A phenylalanine on a loop near the C-terminus marks this site on the aldehyde-activating protein of a Pseudomonadota bacterium. Proline and methionine neighbours extend its greasy surface, and beside them lie several strands and another methionine-rich loop. The binder is a helical miniprotein of 76 residues. Every structure here is a model, and each effect on binding comes from a calculation on the interface, not from an experiment.

Target sequence: MSMSYQGGCACGAIRYEISAEPLASVDCYCRDCQKESGTGHESHMVFPHAAVKLIGRGKGWEMTADSGNKKTRFFCSTCGSPVYMTFGMMPDMFAIRAASLDDPSRYNPQVITYKKRAHAWAQLNPNVPAFDEMPLR

Starting binder: GRSREEKIREVMELMDKWIEEGGESLELMFEIMEKIERELTQEEMRELYRAFMERYPNFVKPPRFFSALVHLLVQF

Predicted structure:
Amino acid sequence: MSMSYQGGCACGAIRYEISAEPLASVDCYCRDCQKESGTGHESHMVFPHAAVKLIGRGKGWEMTADSGNKKTRFFCSTCGSPVYMTFGMMPDMFAIRAASLDDPSRYNPQVITYKKRAHAWAQLNPNVPAFDEMPLR
Amino acid sequence: GRSREEKIREVMELMDKWIEEGGESLELMFEIMEKIERELTQEEMRELYRAFMERYPNFVKPPRFFSALVHLLVQF
């Protein structure tokens, strides 16, 4: 029997419960993900938005991808924790930062993107398939 | 140029082959992702996603390919 995925920000003002398996689990090394995570990459999982129960609402920071897709990254306005992300052109998807899980050991990255942008101090698992860039290897 | 429907069908045929081979071929995964990015618009990618989910509705716990596709869709 599958357990839901639960998590939230550090202070508890934002909580989520997700009653589905992830559609994607990705370690991304692009510079935006580095700056937003505050380390060398971002680990995130994408879920069907319909499966998400969310208590509390983060403050959003929106950016526009080259495609015109508006991506909004939500962080807790009380403690600053980045927690989840939504997508204007894919409103049926909802992403979480894997570090926001109550049990982060449930995170299992399936691909690495922007491997070429990883810094020398990053330790990448060589058994995870990797793209050098987001569009192409 | 190829029609929207033709482009999506061609990608779906590669996806079908990838699934038939067990969903483990990295070479096919990269070929599919390259074709999607080179040839499809964002709207066509959404149409591809819907077609895939209709054909494989019991798709549970995505393989490496599906994570790459979903990531491209939300980041692109």

Binder helix 2 lies against that phenylalanine, target F131. Helix 3 meets target M90 and M93, and helix 4 crosses the strands, where binder H71 hydrogen-bonds to target H44 and T113. Each variant is built on, and compared with, the best design so far, called the template.

## Variant 1: helix 3

R50Y is predicted to improve binding greatly. The arginine has no lasting contact with the target, whereas the tyrosine rests against target M90 and hydrogen-bonds to target D92. A ring with a hydroxyl tip plausibly suits this pairing of greasy and acidic neighbours. Y50 enters the template.

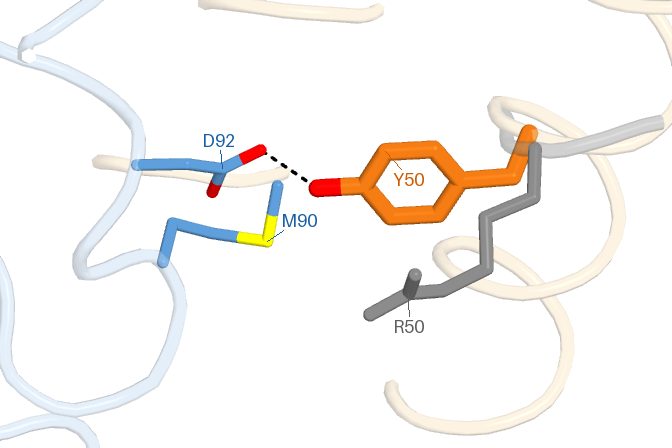
R50Y beside target M90 and D92, with the old side chain gray, the new one orange and target residues blue. Dashes in these pictures mark polar contacts in a single prediction; only those that persist from model to model count as bonds in the text.

## Variant 2: helix 4 and its flanking loops

With P62Q, A68L, L72V and F76W, predicted affinity falls sharply. Q62 loses the proline's light touch on the target. L68 adds target M134, V72 trades target P135 and L136 for M134, and W76 keeps the old contacts. Binder L26 and M33 leave target P129 and F131, so the larger residue at 68 may be wedging helix 2 away. The template stays.

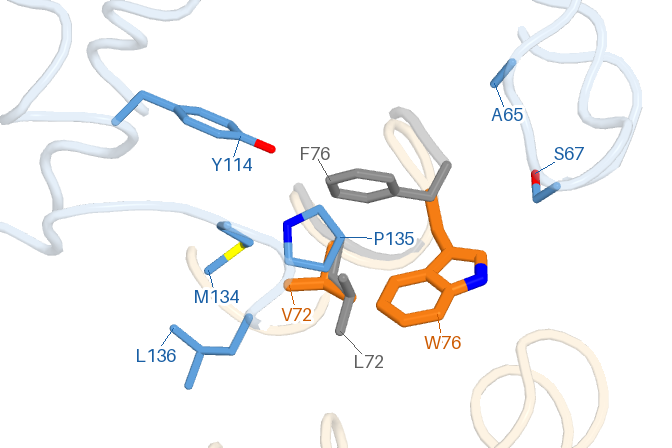
F76W and L72V near target S67, M134, P135 and L136.

## Variant 3: helix 2, helix 4 and the tail

M33K, R64K, L72S and F76W give a poorer predicted binder. K64 keeps the arginine's partners, S72 hydrogen-bonds to the backbone of target L136, and W76 shifts toward target R137. However, K33 puts a charge beside target F131 and L136, perhaps at a cost, and binder L26 and F30 lose their contacts on that loop. Nothing is kept.

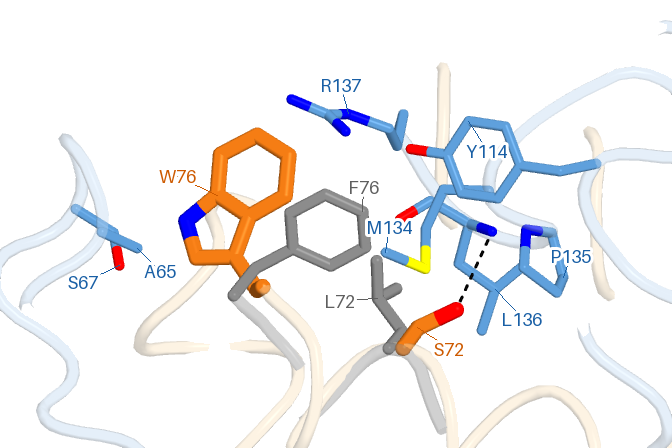
F76W and L72S near target S67, M134, L136 and R137.

## Variant 4: across three helices

The combination of M33A, Y49L, V74L and Q75A is predicted to bind much more weakly. A33 no longer reaches target F131, L49 only grazes target M90 and M93, and A75 lacks the side-chain hydrogen bond to target K71. L74 adds target V46, which apparently cannot offset the thinner coverage elsewhere. The template stands.

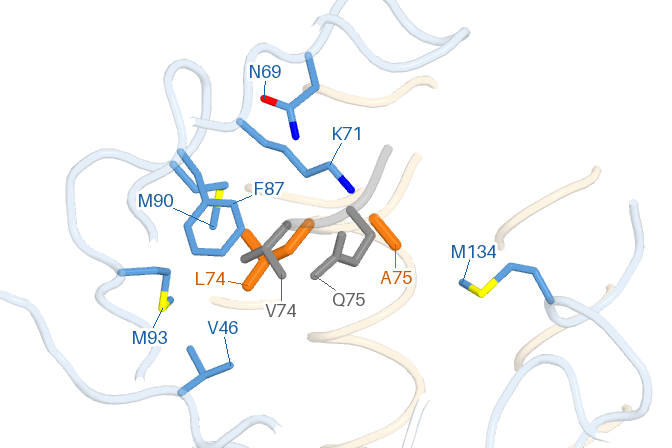
V74L and Q75A among target V46, N69, K71, F87, M90 and M93.

## Variant 5: hydrophobic swaps

E37L, V70L, H71L and L72F are predicted to impair binding severely. The model cannot place this binder reliably, so its contacts are unknown. In the template, E37 forms a salt bridge with target R137, and H71 hydrogen-bonds to target H44 and T113. Leucine can do neither, which may contribute, as may crowding at 70 and 72. All are dropped.

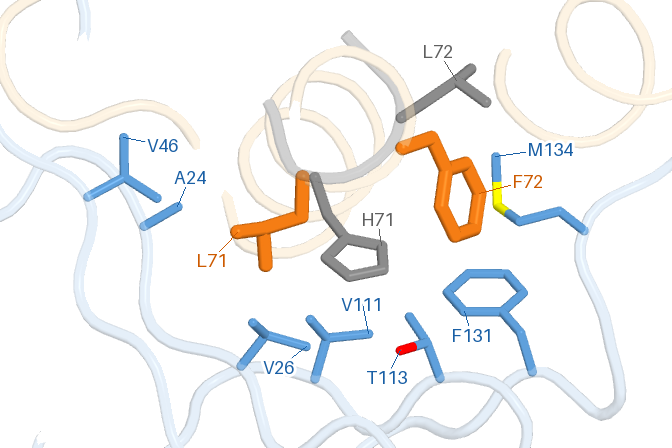
H71L and L72F with target V26, T113, F131 and M134.

## Variant 6: helix 2 and the ends of helix 4

Predicted affinity rises substantially with M33I, P63T, R64P and F76M. I33 still meets target F131, P64 still meets target Q110 and P129, and M76 keeps the backbone hydrogen bond to target S67. T63 brushes target Q110. Such similar contacts explain little; proline may steady the start of helix 4, but no swap is isolated. All four join the template.

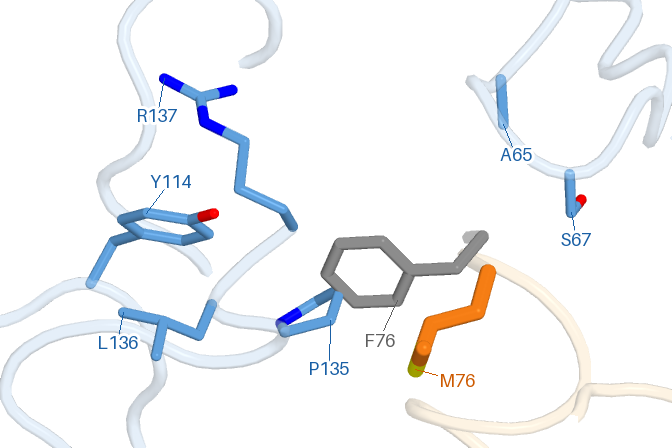
F76M near target S67, P135, L136 and R137.

## Variant 7: position 33

I33V leaves predicted binding essentially unchanged. Valine is one carbon smaller and still reaches target F131, suggesting that either branched hydrophobic side chain serves. The template keeps I33.

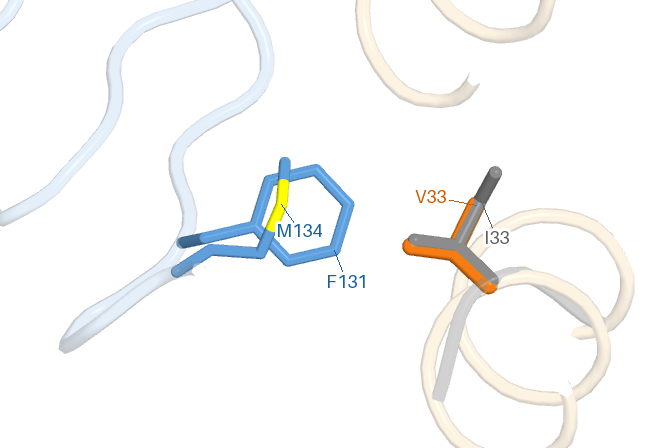
I33V beside target F131 and M134.

## Variant 8: position 64

P64F is a poorer predicted binder. The new ring keeps target P129 and trades target Q110 for V111 and F131, while binder M29 loses F131. It may be displacing a useful neighbour, or the helix may miss proline's rigidity. P64 stays.

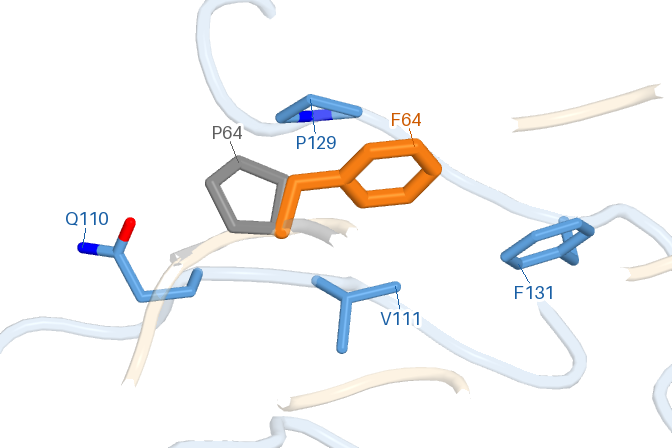
P64F among target Q110, V111, P129 and F131.

## Variant 9: position 74

V74I makes no appreciable difference to predicted affinity. Isoleucine keeps target F87 and the backbone hydrogen bond to target N69 but loses target M90 and M93. Binder Y49 picks up M90, perhaps compensating. V74 remains in the template.

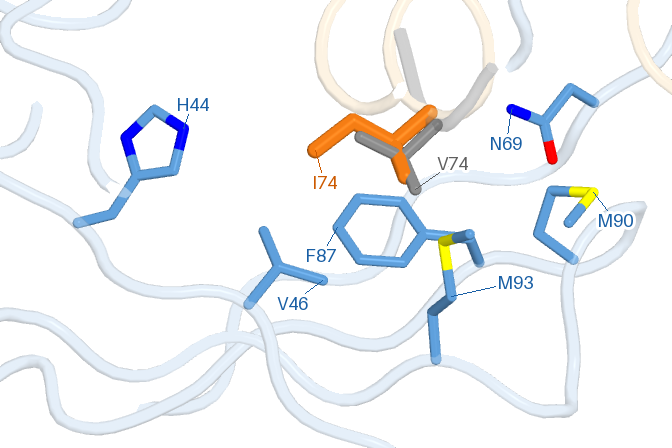
V74I with target N69, F87, M90 and M93.

## Variant 10: helix 2, a loop and helix 4

Together, I33S, E37M, K61F and L72Y are predicted to impair binding heavily. S33 loses target F131, M37 loses the hydrogen bond to the backbone of target L136, and F61 finds no partner. Y72 gains a hydrogen bond to target R137, but binder L26, M29 and F30 all shed contacts along target P129 to F131. Helix 2's loosened grip is a likely cause. The template is unchanged.

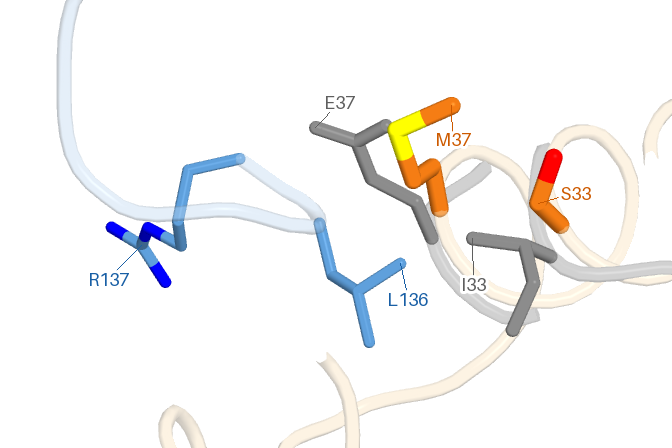
E37M and I33S near target L136 and R137, with the old binder laid onto the new pose.

## Variant 11: helices 3 and 4

With M45A, A68S, V74I and Q75S, the design is predicted to bind more tightly. Position 45 stays off the target, S68 keeps target F131, and I74 meets target F87 and M90. S75 retains target P135 but gives up the hydrogen bonds to target K71. These contacts do not account for the gain, and V74I alone is neutral. This becomes the template.

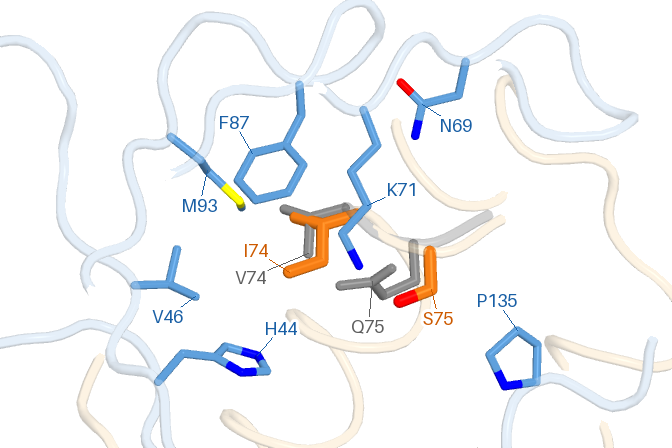
V74I and Q75S near target N69, K71, F87 and P135.

## Variant 12: position 34

Predicted affinity holds level with E34D. Neither acid has a steady target contact, so the shortening probably goes unfelt at the interface. E34 is retained.

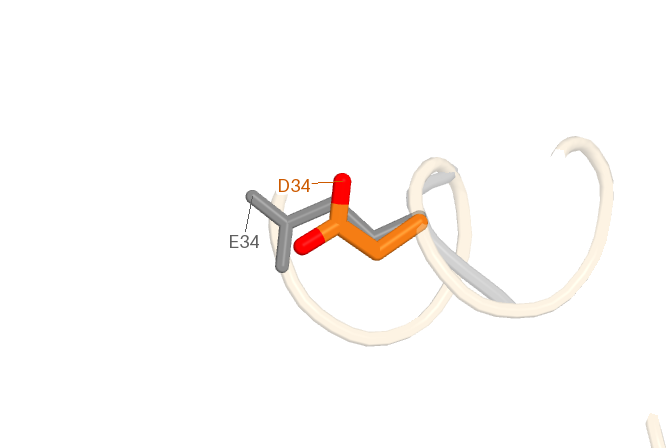
E34D, with no target residue close enough to draw.

## Variant 13: along helix 4

P64T, S67V, L72W and I74L make a far poorer predicted binder. T64 loses target Q110 and P129, and V67 cannot hydrogen-bond to the backbone of target S25 as serine does. W72 and L74 spread over more of the target, yet binder L26, M29 and F30 again lose contacts. Extra bulk may be prying helix 2 loose. None is carried forward.

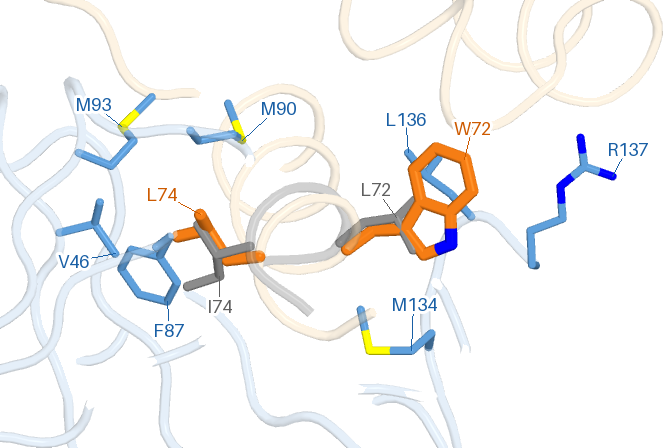
I74L and L72W with target V46, F87, M90, M134, L136 and R137.

## Variant 14: scattered positions

E37R, Y49K, P62A and L73Y bring a steep fall in predicted affinity. K49 forms a salt bridge with target D92 but abandons target M90 and M93, possibly a poor trade. R37 loses the hydrogen bond to target L136, A62 loses target P22, and Y73 still meets M90. The template holds.

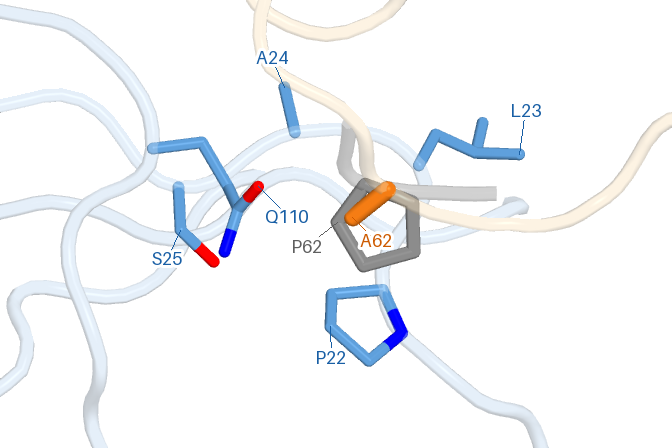
P62A beside target P22, L23 and A24.

## Variant 15: position 66

F66L is predicted to bind more weakly. Both side chains touch target L23, but farther away binder Y49 loses target M90, and binder I33 and H71 lose contacts with target M134. The larger ring may help seat the binder as a whole. F66 stays.

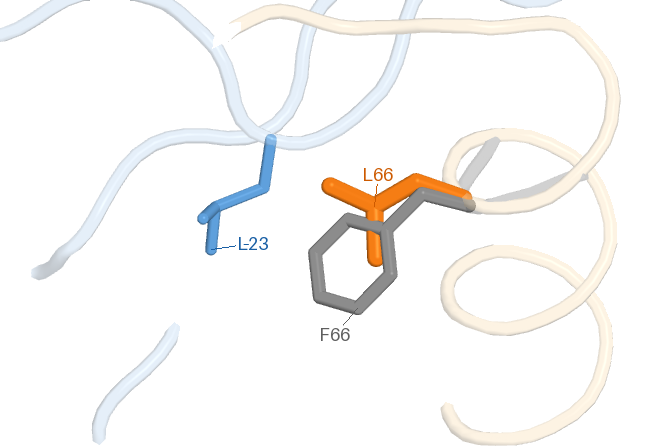
F66L next to target L23.

## Variant 16: position 37

With E37G, predicted binding is about the same. Glycine only skims target P135, L136 and R137 and loses the hydrogen bond to the L136 backbone. That bond seems dispensable, so its loss is an unlikely explanation for variants 10 and 14. The template keeps E37.

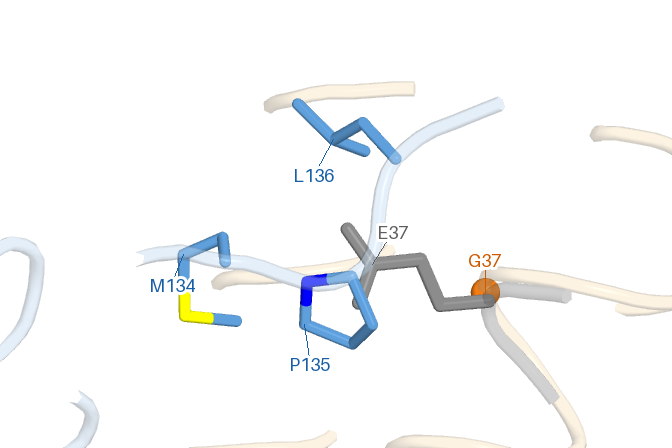
E37G near target M134, P135 and L136.

## What the target wants

The best design is variant 11, a far better predicted binder than the start, with a confidently modelled interface. It carries M33I, M45A, R50Y, P63T, R64P, A68S, V74I, Q75S and F76M.

Final binder: GRSREEKIREVMELMDKWIEEGGESLELMFEIIEKIERELTQEEARELYYAFMERYPNFVKPTPFFSSLVHLLISM

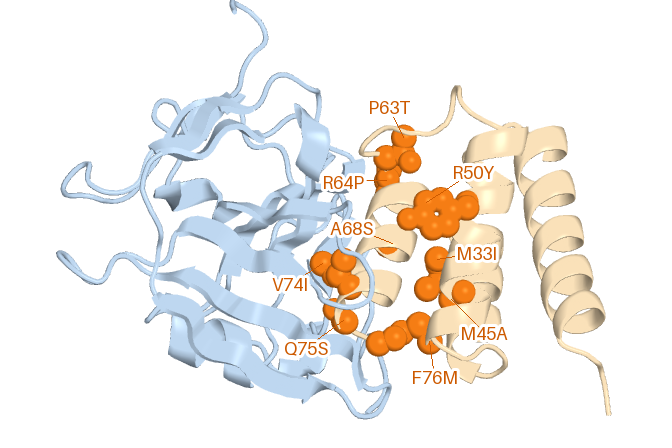
The final complex, with the target pale blue, the binder pale orange and side chains that differ from the start as orange spheres.

The predictions favor hydrophobic cover for target P129 to F131 from binder L26, M29, F30 and isoleucine or valine at 33. By target M90 and D92, they favor tyrosine at binder position 50, the clearest single gain, with Y49 covering the nearby methionines.

On helix 4, proline is preferred to phenylalanine at 64, and phenylalanine to leucine at 66, while valine or isoleucine suits 74 against target F87. Binder S67 and H71 supply hydrogen bonds to the target strands, with V70 and L72 as hydrophobic neighbours. These look worth keeping, although they are only ever swapped in groups. Binder positions 34 and 37 each tolerate a smaller residue.

On the same grouped evidence, the predictions discourage polar or very small residues at 33, leucine or lysine at 49, and bulk that may lift helix 2 off the target's F131 loop.